# Variants of an antibody Fv against DNA polymerase III subunit alpha

Target, from bacterial DNA polymerase III subunit alpha: MNNNLLRMVYFEQEDILHLTLSAEPEAGCVEISPHITAELNEQGELIGIEIMNARAFLRDVILETVQAKLLQLSRAPTA

Starting Fv, with VH and VL each numbered sequentially: VH: QVQLVQSGAEVKKPGASVKVSCKAFGYTFTDRFIHWVRQAPGQGLEWVGWINPTNGVTNYAQKFQGRVTMTRDTSISTAYMELSRLRSDDTAVYYCARPLGGRRDLGIWGQGTMVTVSS VL: DIQMTQSPSSVSASVGDRVTIACRASESISRFLNWYQQRPGKAPQLLIYAASNLASGVPSRFSGSGSGTDFTLTINSLQPEDFATYYCQQTLNSPYTFGGGTKLEIK

All structures and outcomes described here were predicted by computation, and none was measured experimentally.

## The VH loops

Trial 1 concerned VH G101->K in CDR-H3, where the glycine grazed target F11, E14, I16 and E50. The mutation was predicted to hurt binding relative to the starting design, which remained the template (the best design so far). The variant could not be placed reliably on the target. Despite the acidic neighbours, there was probably too little room for lysine, or the loop needed glycine's flexibility.

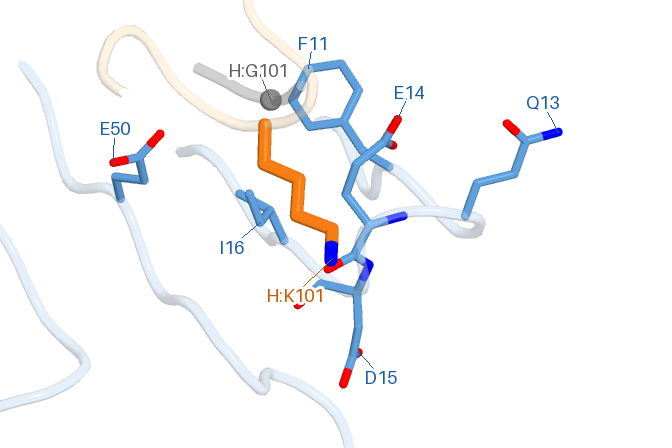
VH G101->K laid onto the template's pose near target F11, E14, I16 and E50, with the old side chain gray, the new one orange and target residues blue. The close-ups each come from a single predicted structure, whose polar contacts are dashed; the discussion ignores those that don't recur across predictions.

Trial 2 made VH V57->A in CDR-H2, shortening a side chain that rested on target P25. It hardly moved predicted binding and was not kept. Alanine made no consistent target contact, while VL R31 gained a hydrogen bond to target T37. The valine contact seemed either minor or readily offset.

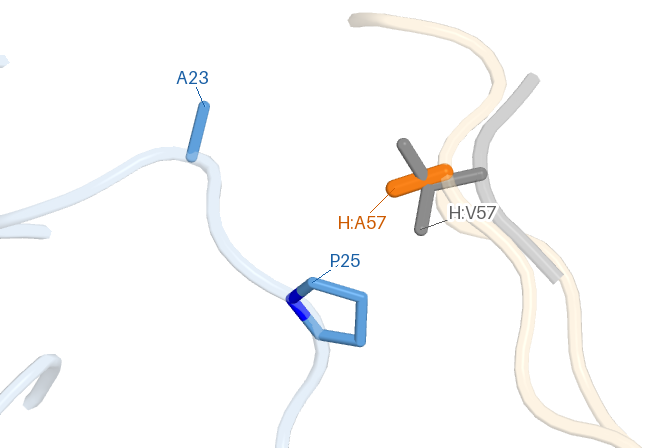
VH V57->A beside target A23 and P25.

## VL CDR-L2 and CDR-L1

In trial 3, VL A50->W replaced a CDR-L2 alanine in light contact with target M52. Swapped into the template, it impaired modelled binding and was dropped. No dependable pose emerged, possibly because the large indole ring did not fit so close to the target surface.

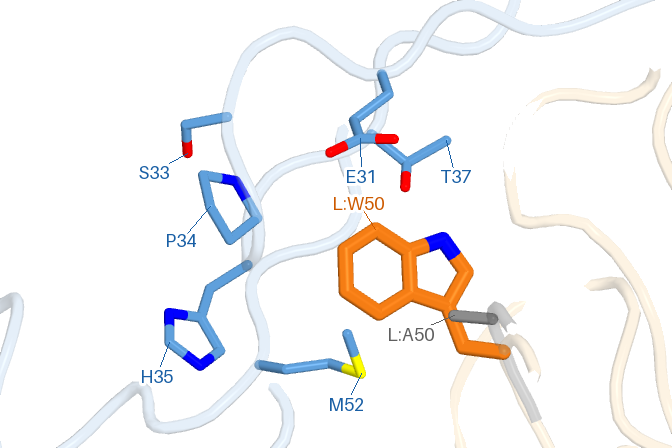
VL A50->W near target E31, P34, T37 and M52.

Trial 4 tested VL S30->K in CDR-L1, where serine just reached target E31. Introducing lysine lowered predicted binding, so serine stayed. The binding geometry was uncertain and offered no explanation, but a nearby glutamate was evidently not enough to make a positive charge useful.

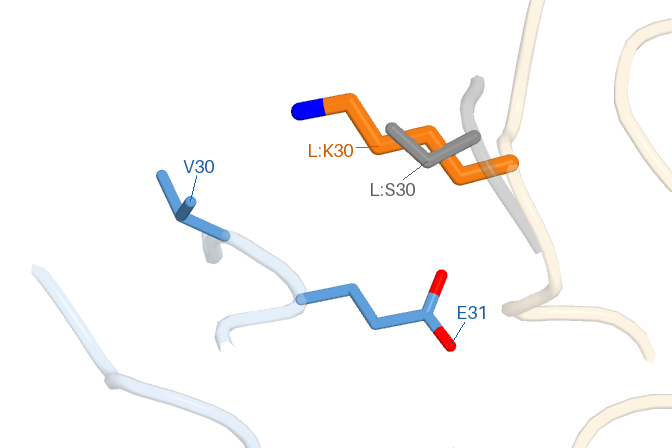
VL S30->K beside target V30 and E31.

## VH CDR-H2

Trial 5 turned to VH N55->Q, lengthening an amide side chain that brushed target A23. It did not appreciably change predicted binding and was not retained. Glutamine made the same marginal contact, as suited a peripheral position, although VH D31 no longer lay against target F11.

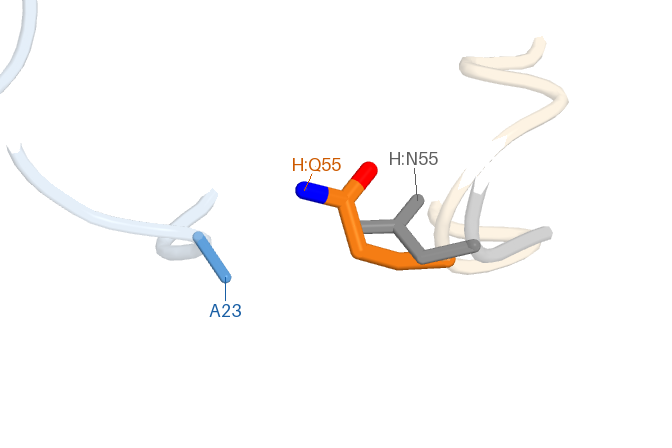
VH N55->Q beside target A23.

Trial 6 examined VH T54->E, at a threonine hydrogen-bonded to target R7. The mutation improved predicted binding and entered the template. Glutamate lay against target R7 in place of that bond. In addition, VH R103 gained packing and a hydrogen bond with target H18, and VL A50 settled against target M52. A negative charge near arginine plausibly helped, but no salt bridge was modelled for the glutamate, and the distant adjustments may have contributed.

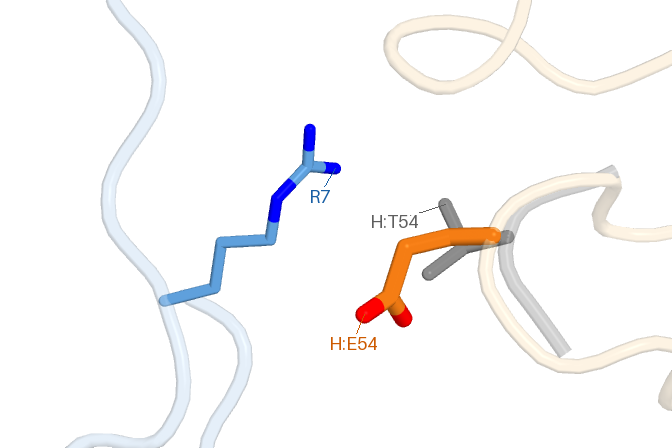
VH T54->E beside target R7.

## VL CDR-L1 at target E31

Trial 7 made VL R31->S. The arginine lay against target E31 and P34, formed a salt bridge with that glutamate, and hydrogen-bonded to target T37 and the backbone of target P34. Placed in the template, serine impaired predicted binding and was discarded. It only skimmed target E31, and VL A50 lost its packing with target M52. Serine presumably lacked the reach and charge for this polar network.

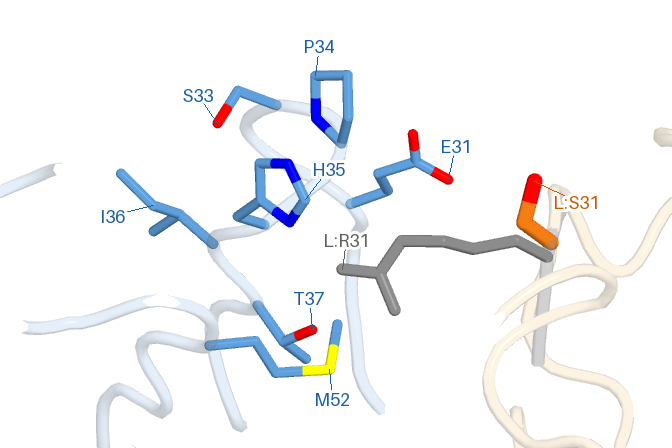
VL R31->S near target E31, P34, T37 and M52.

In trial 8, VL F32->H altered a ring seated against target strand residues C29, V30, E31 and T37. Introducing histidine sharply lowered predicted binding, and the template stood. The complex could not be modelled with confidence. A smaller, more polar ring was probably a poor substitute for phenylalanine's nonpolar face.

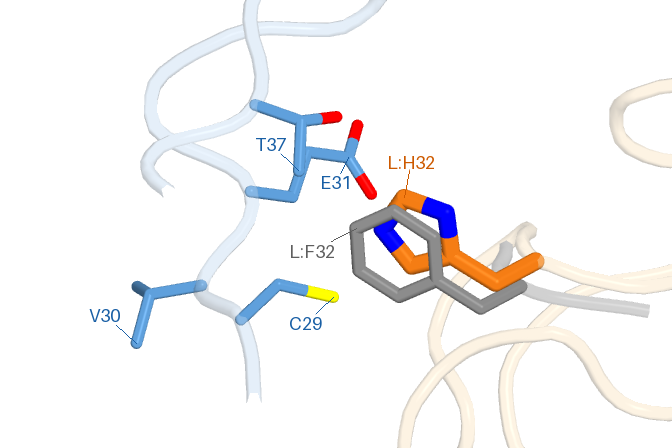
VL F32->H with target C29, V30, E31 and T37.

## The VH CDR-H3 arginines

Trial 9 concerned VH R103->L, at an arginine that lay against target H18 and hydrogen-bonded to it. The mutation hurt predicted binding and was not kept. Leucine leaned on target E26 instead, and VL S30 gained a hydrogen bond to target E31. However, VH T30 lost its backbone bond to target R7, and VH W50 and N59 lost contacts with target E26. Nonpolar packing apparently could not replace arginine's long, polar reach.

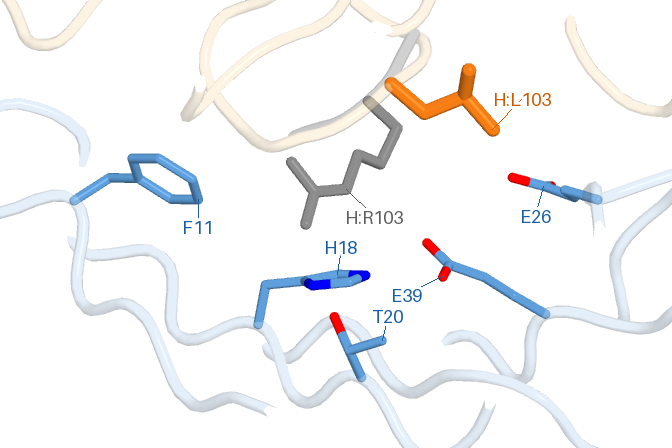
VH R103->L near target H18, T20, E26 and E39.

Trial 10 examined VH R104->Y, at an arginine salt-bridged to target E26, E39 and E50. It severely impaired modelled binding and was rejected. No reliable pose was obtained. Neutral tyrosine could not form those salt bridges, which likely left the acidic cluster short of positive charge.

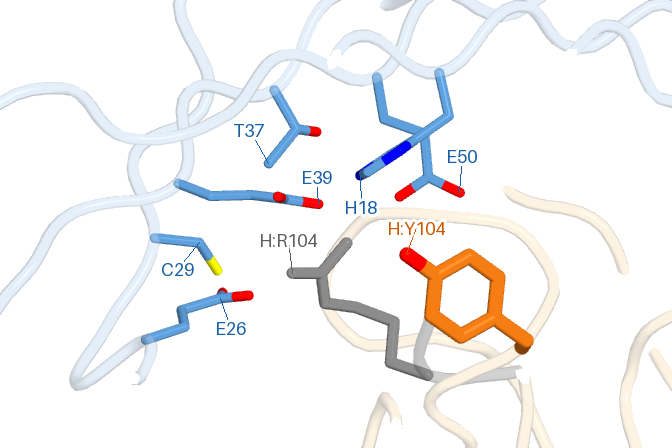
VH R104->Y near target E26, C29, E39 and E50.

## VL CDR-L3 and the CDR1 phenylalanines

Trial 11 made VL N93->K in CDR-L3, where asparagine lightly contacted target A27 and G28. Swapped into the template, lysine boosted predicted binding and was carried forward with VH T54->E. Its contacts were equally faint and did not explain the gain. Longer-range attraction to the acidic target was one possibility.

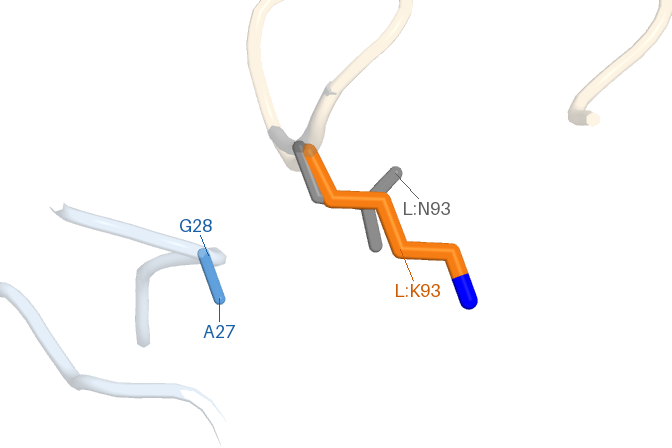
VL N93->K beside target A27 and G28.

Trial 12 tested VH F33->Y, at a CDR-H1 residue with no persistent target contact. Introducing tyrosine left predicted binding essentially intact, and the template was unchanged. The new ring also stayed out of contact, so its hydroxyl presumably found no partner on the target.

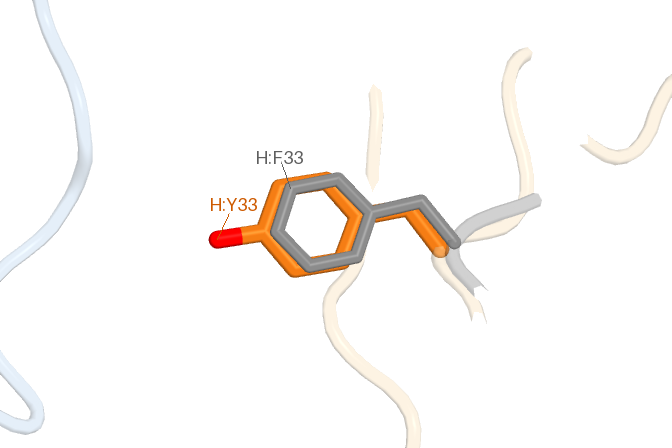
VH F33->Y, with no target residue close enough to be drawn.

Trial 13 turned to VL F32->W, enlarging the ring that covered target C29, V30, E31 and T37. It hurt predicted binding badly and was dropped. The variant had no well-defined placement. Together with the histidine result, this suggested that the site depended on phenylalanine's size and shape as well as its aromatic character.

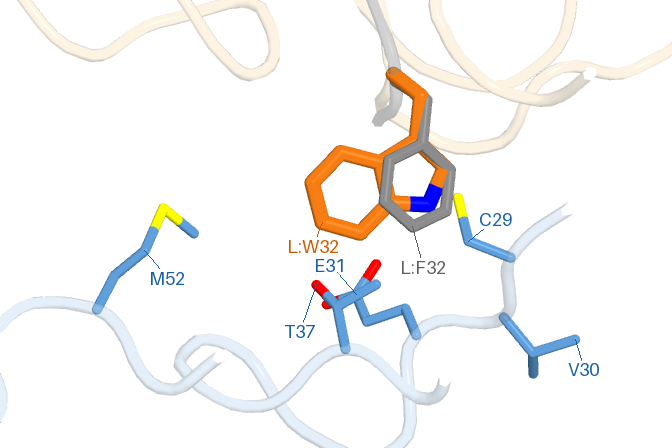
VL F32->W near target C29, V30, E31, T37 and M52.

## VH CDR-H3 at target E26 and E39

Trial 14 examined VH R103->F. In the current template, the arginine hydrogen-bonded to target H18 and T20, lay against target H18 and E39, and formed salt bridges with target E26 and E39. The mutation greatly impaired predicted binding and was not adopted. Phenylalanine pressed against both glutamates, and VH R104 lost its salt bridge to target E26. New hydrogen bonds from VL S30 to target E31 and from VL Y96 to target E26 apparently could not offset placing a bulky nonpolar ring among carboxylates.

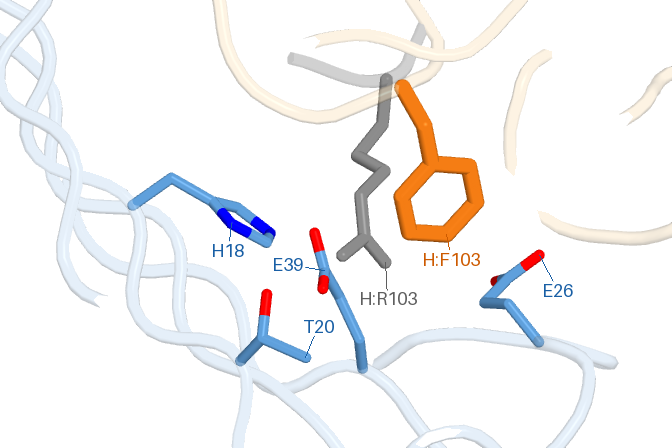
VH R103->F with target H18, T20, E26 and E39.

Trial 15 made VH R103->S, removing the same arginine from target H18, T20, E26 and E39. Placed in the template, serine impaired computed binding, so arginine stayed. Serine hydrogen-bonded to target E26, but contacts of VH T30, W50 and N59 with target R7, P25 and E26, respectively, were lost. The leucine, phenylalanine and serine results together pointed to a need for both length and positive charge.

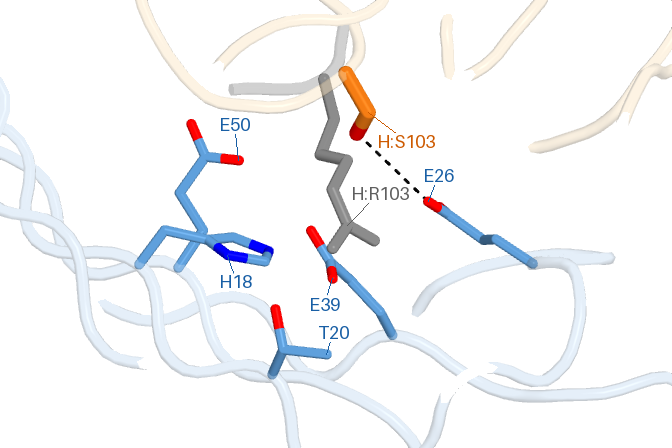
VH R103->S near target H18, T20, E26, E39 and E50.

## The CDR3 loops along the target strands

Trial 16 tested VL L92->Y in CDR-L3, where leucine rested on target C29 and shared a backbone-to-backbone hydrogen bond with it. Introducing tyrosine left predicted binding about the same, and leucine was retained. Both contacts persisted, while VL S30 gained a hydrogen bond to target E31 and VL S94 gained a backbone bond to target A27. The position may have been tolerant because its hydrogen bond required no particular side chain.

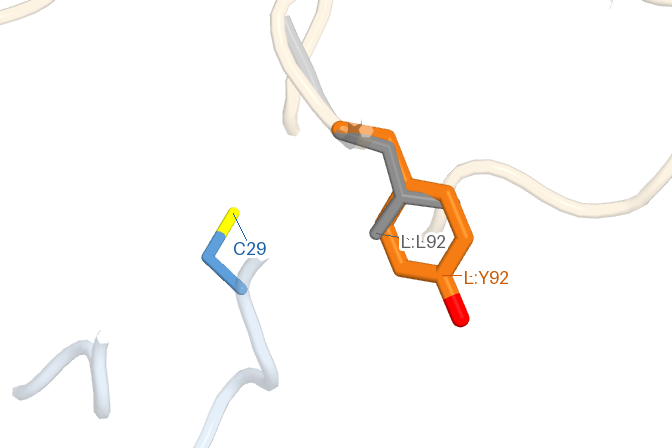
VL L92->Y beside target C29.

Trial 17 concerned VH G102->A in CDR-H3, where glycine made only glancing contact with target F11 and E50. It helped predicted binding greatly and joined the template. Alanine nestled against target F11 and H18, and its backbone hydrogen-bonded to target E50. VH R104 gained packing with target C29, whereas VH W50 and R103 lost packing with target P25 and H18, respectively, and VH N59 lost its bond to target E26. The methyl group probably filled a small gap and may also have steadied the loop.

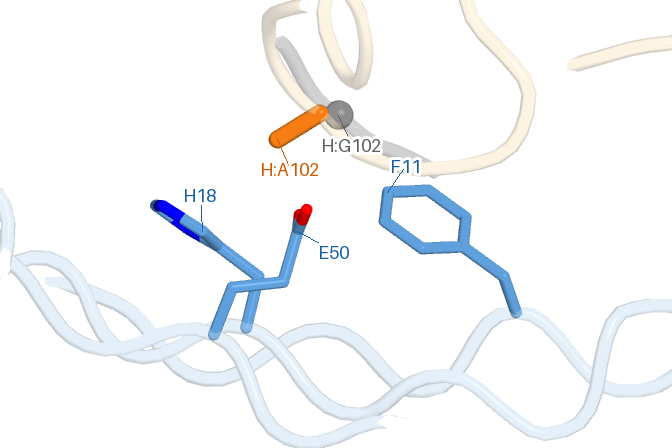
VH G102->A with target F11, H18 and E50.

## VL CDR-L1 at target C29

Trial 18 examined VL F32->N, removing the ring that lay across target C29, V30, E31 and T37. It impaired predicted binding and was not kept. Asparagine retained only a faint contact with target C29, and VH R104 traded its packing there for packing with target E39 and a salt bridge to target E50. The small amide likely left much of the patch uncovered.

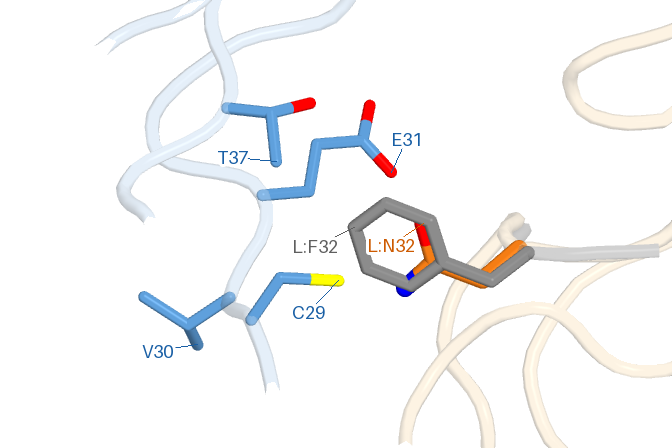
VL F32->N with target C29, V30, E31 and T37.

## The whole interface

The best design carried VH T54->E/VH G102->A/VL N93->K. It ranked far above the start in predicted binding, and its interface was modelled with confidence.

Its sequence was: VH: QVQLVQSGAEVKKPGASVKVSCKAFGYTFTDRFIHWVRQAPGQGLEWVGWINPENGVTNYAQKFQGRVTMTRDTSISTAYMELSRLRSDDTAVYYCARPLGARRDLGIWGQGTMVTVSS VL: DIQMTQSPSSVSASVGDRVTIACRASESISRFLNWYQQRPGKAPQLLIYAASNLASGVPSRFSGSGSGTDFTLTINSLQPEDFATYYCQQTLKSPYTFGGGTKLEIK

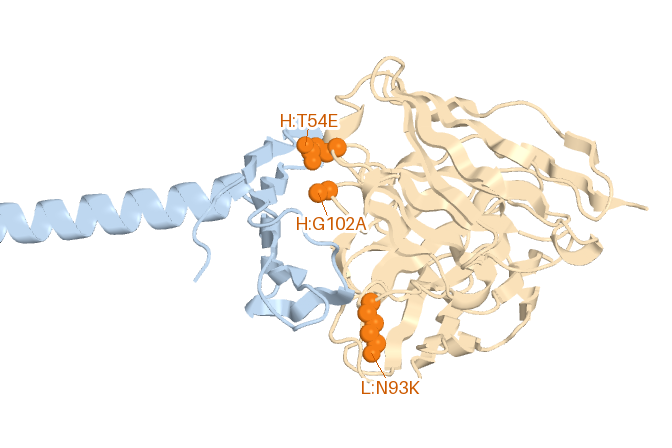
The whole final complex, with the target pale blue, the binder pale orange and side chains that differ from the start as orange spheres.

The predictions favored arginines at VH 103 and 104, facing the acidic patch of target E26, E39 and E50. Beside them, they favored small residues: alanine at VH 102 against target F11 and H18, and glycine over lysine at VH 101. In VL, they favored phenylalanine at 32 across target C29, V30, E31 and T37, and arginine over serine at 31. Glutamate was preferred at VH 54 near target R7, as was lysine at VL 93 for less clear reasons.

Other modelled contacts went untested by mutation, including salt bridges from VH D31 to target R7 and from VH R32 and R98 to target E14, and the packing of VL Y49 with target M52. VH 33, 55 and 57 and VL 92 each tolerated the substitution tried. The predictions argued against neutral replacements for VH R103 or R104, altering the VL F32 ring, placing tryptophan at VL 50, and adding lysine at VH 101 or VL 30 merely because a target glutamate lay nearby.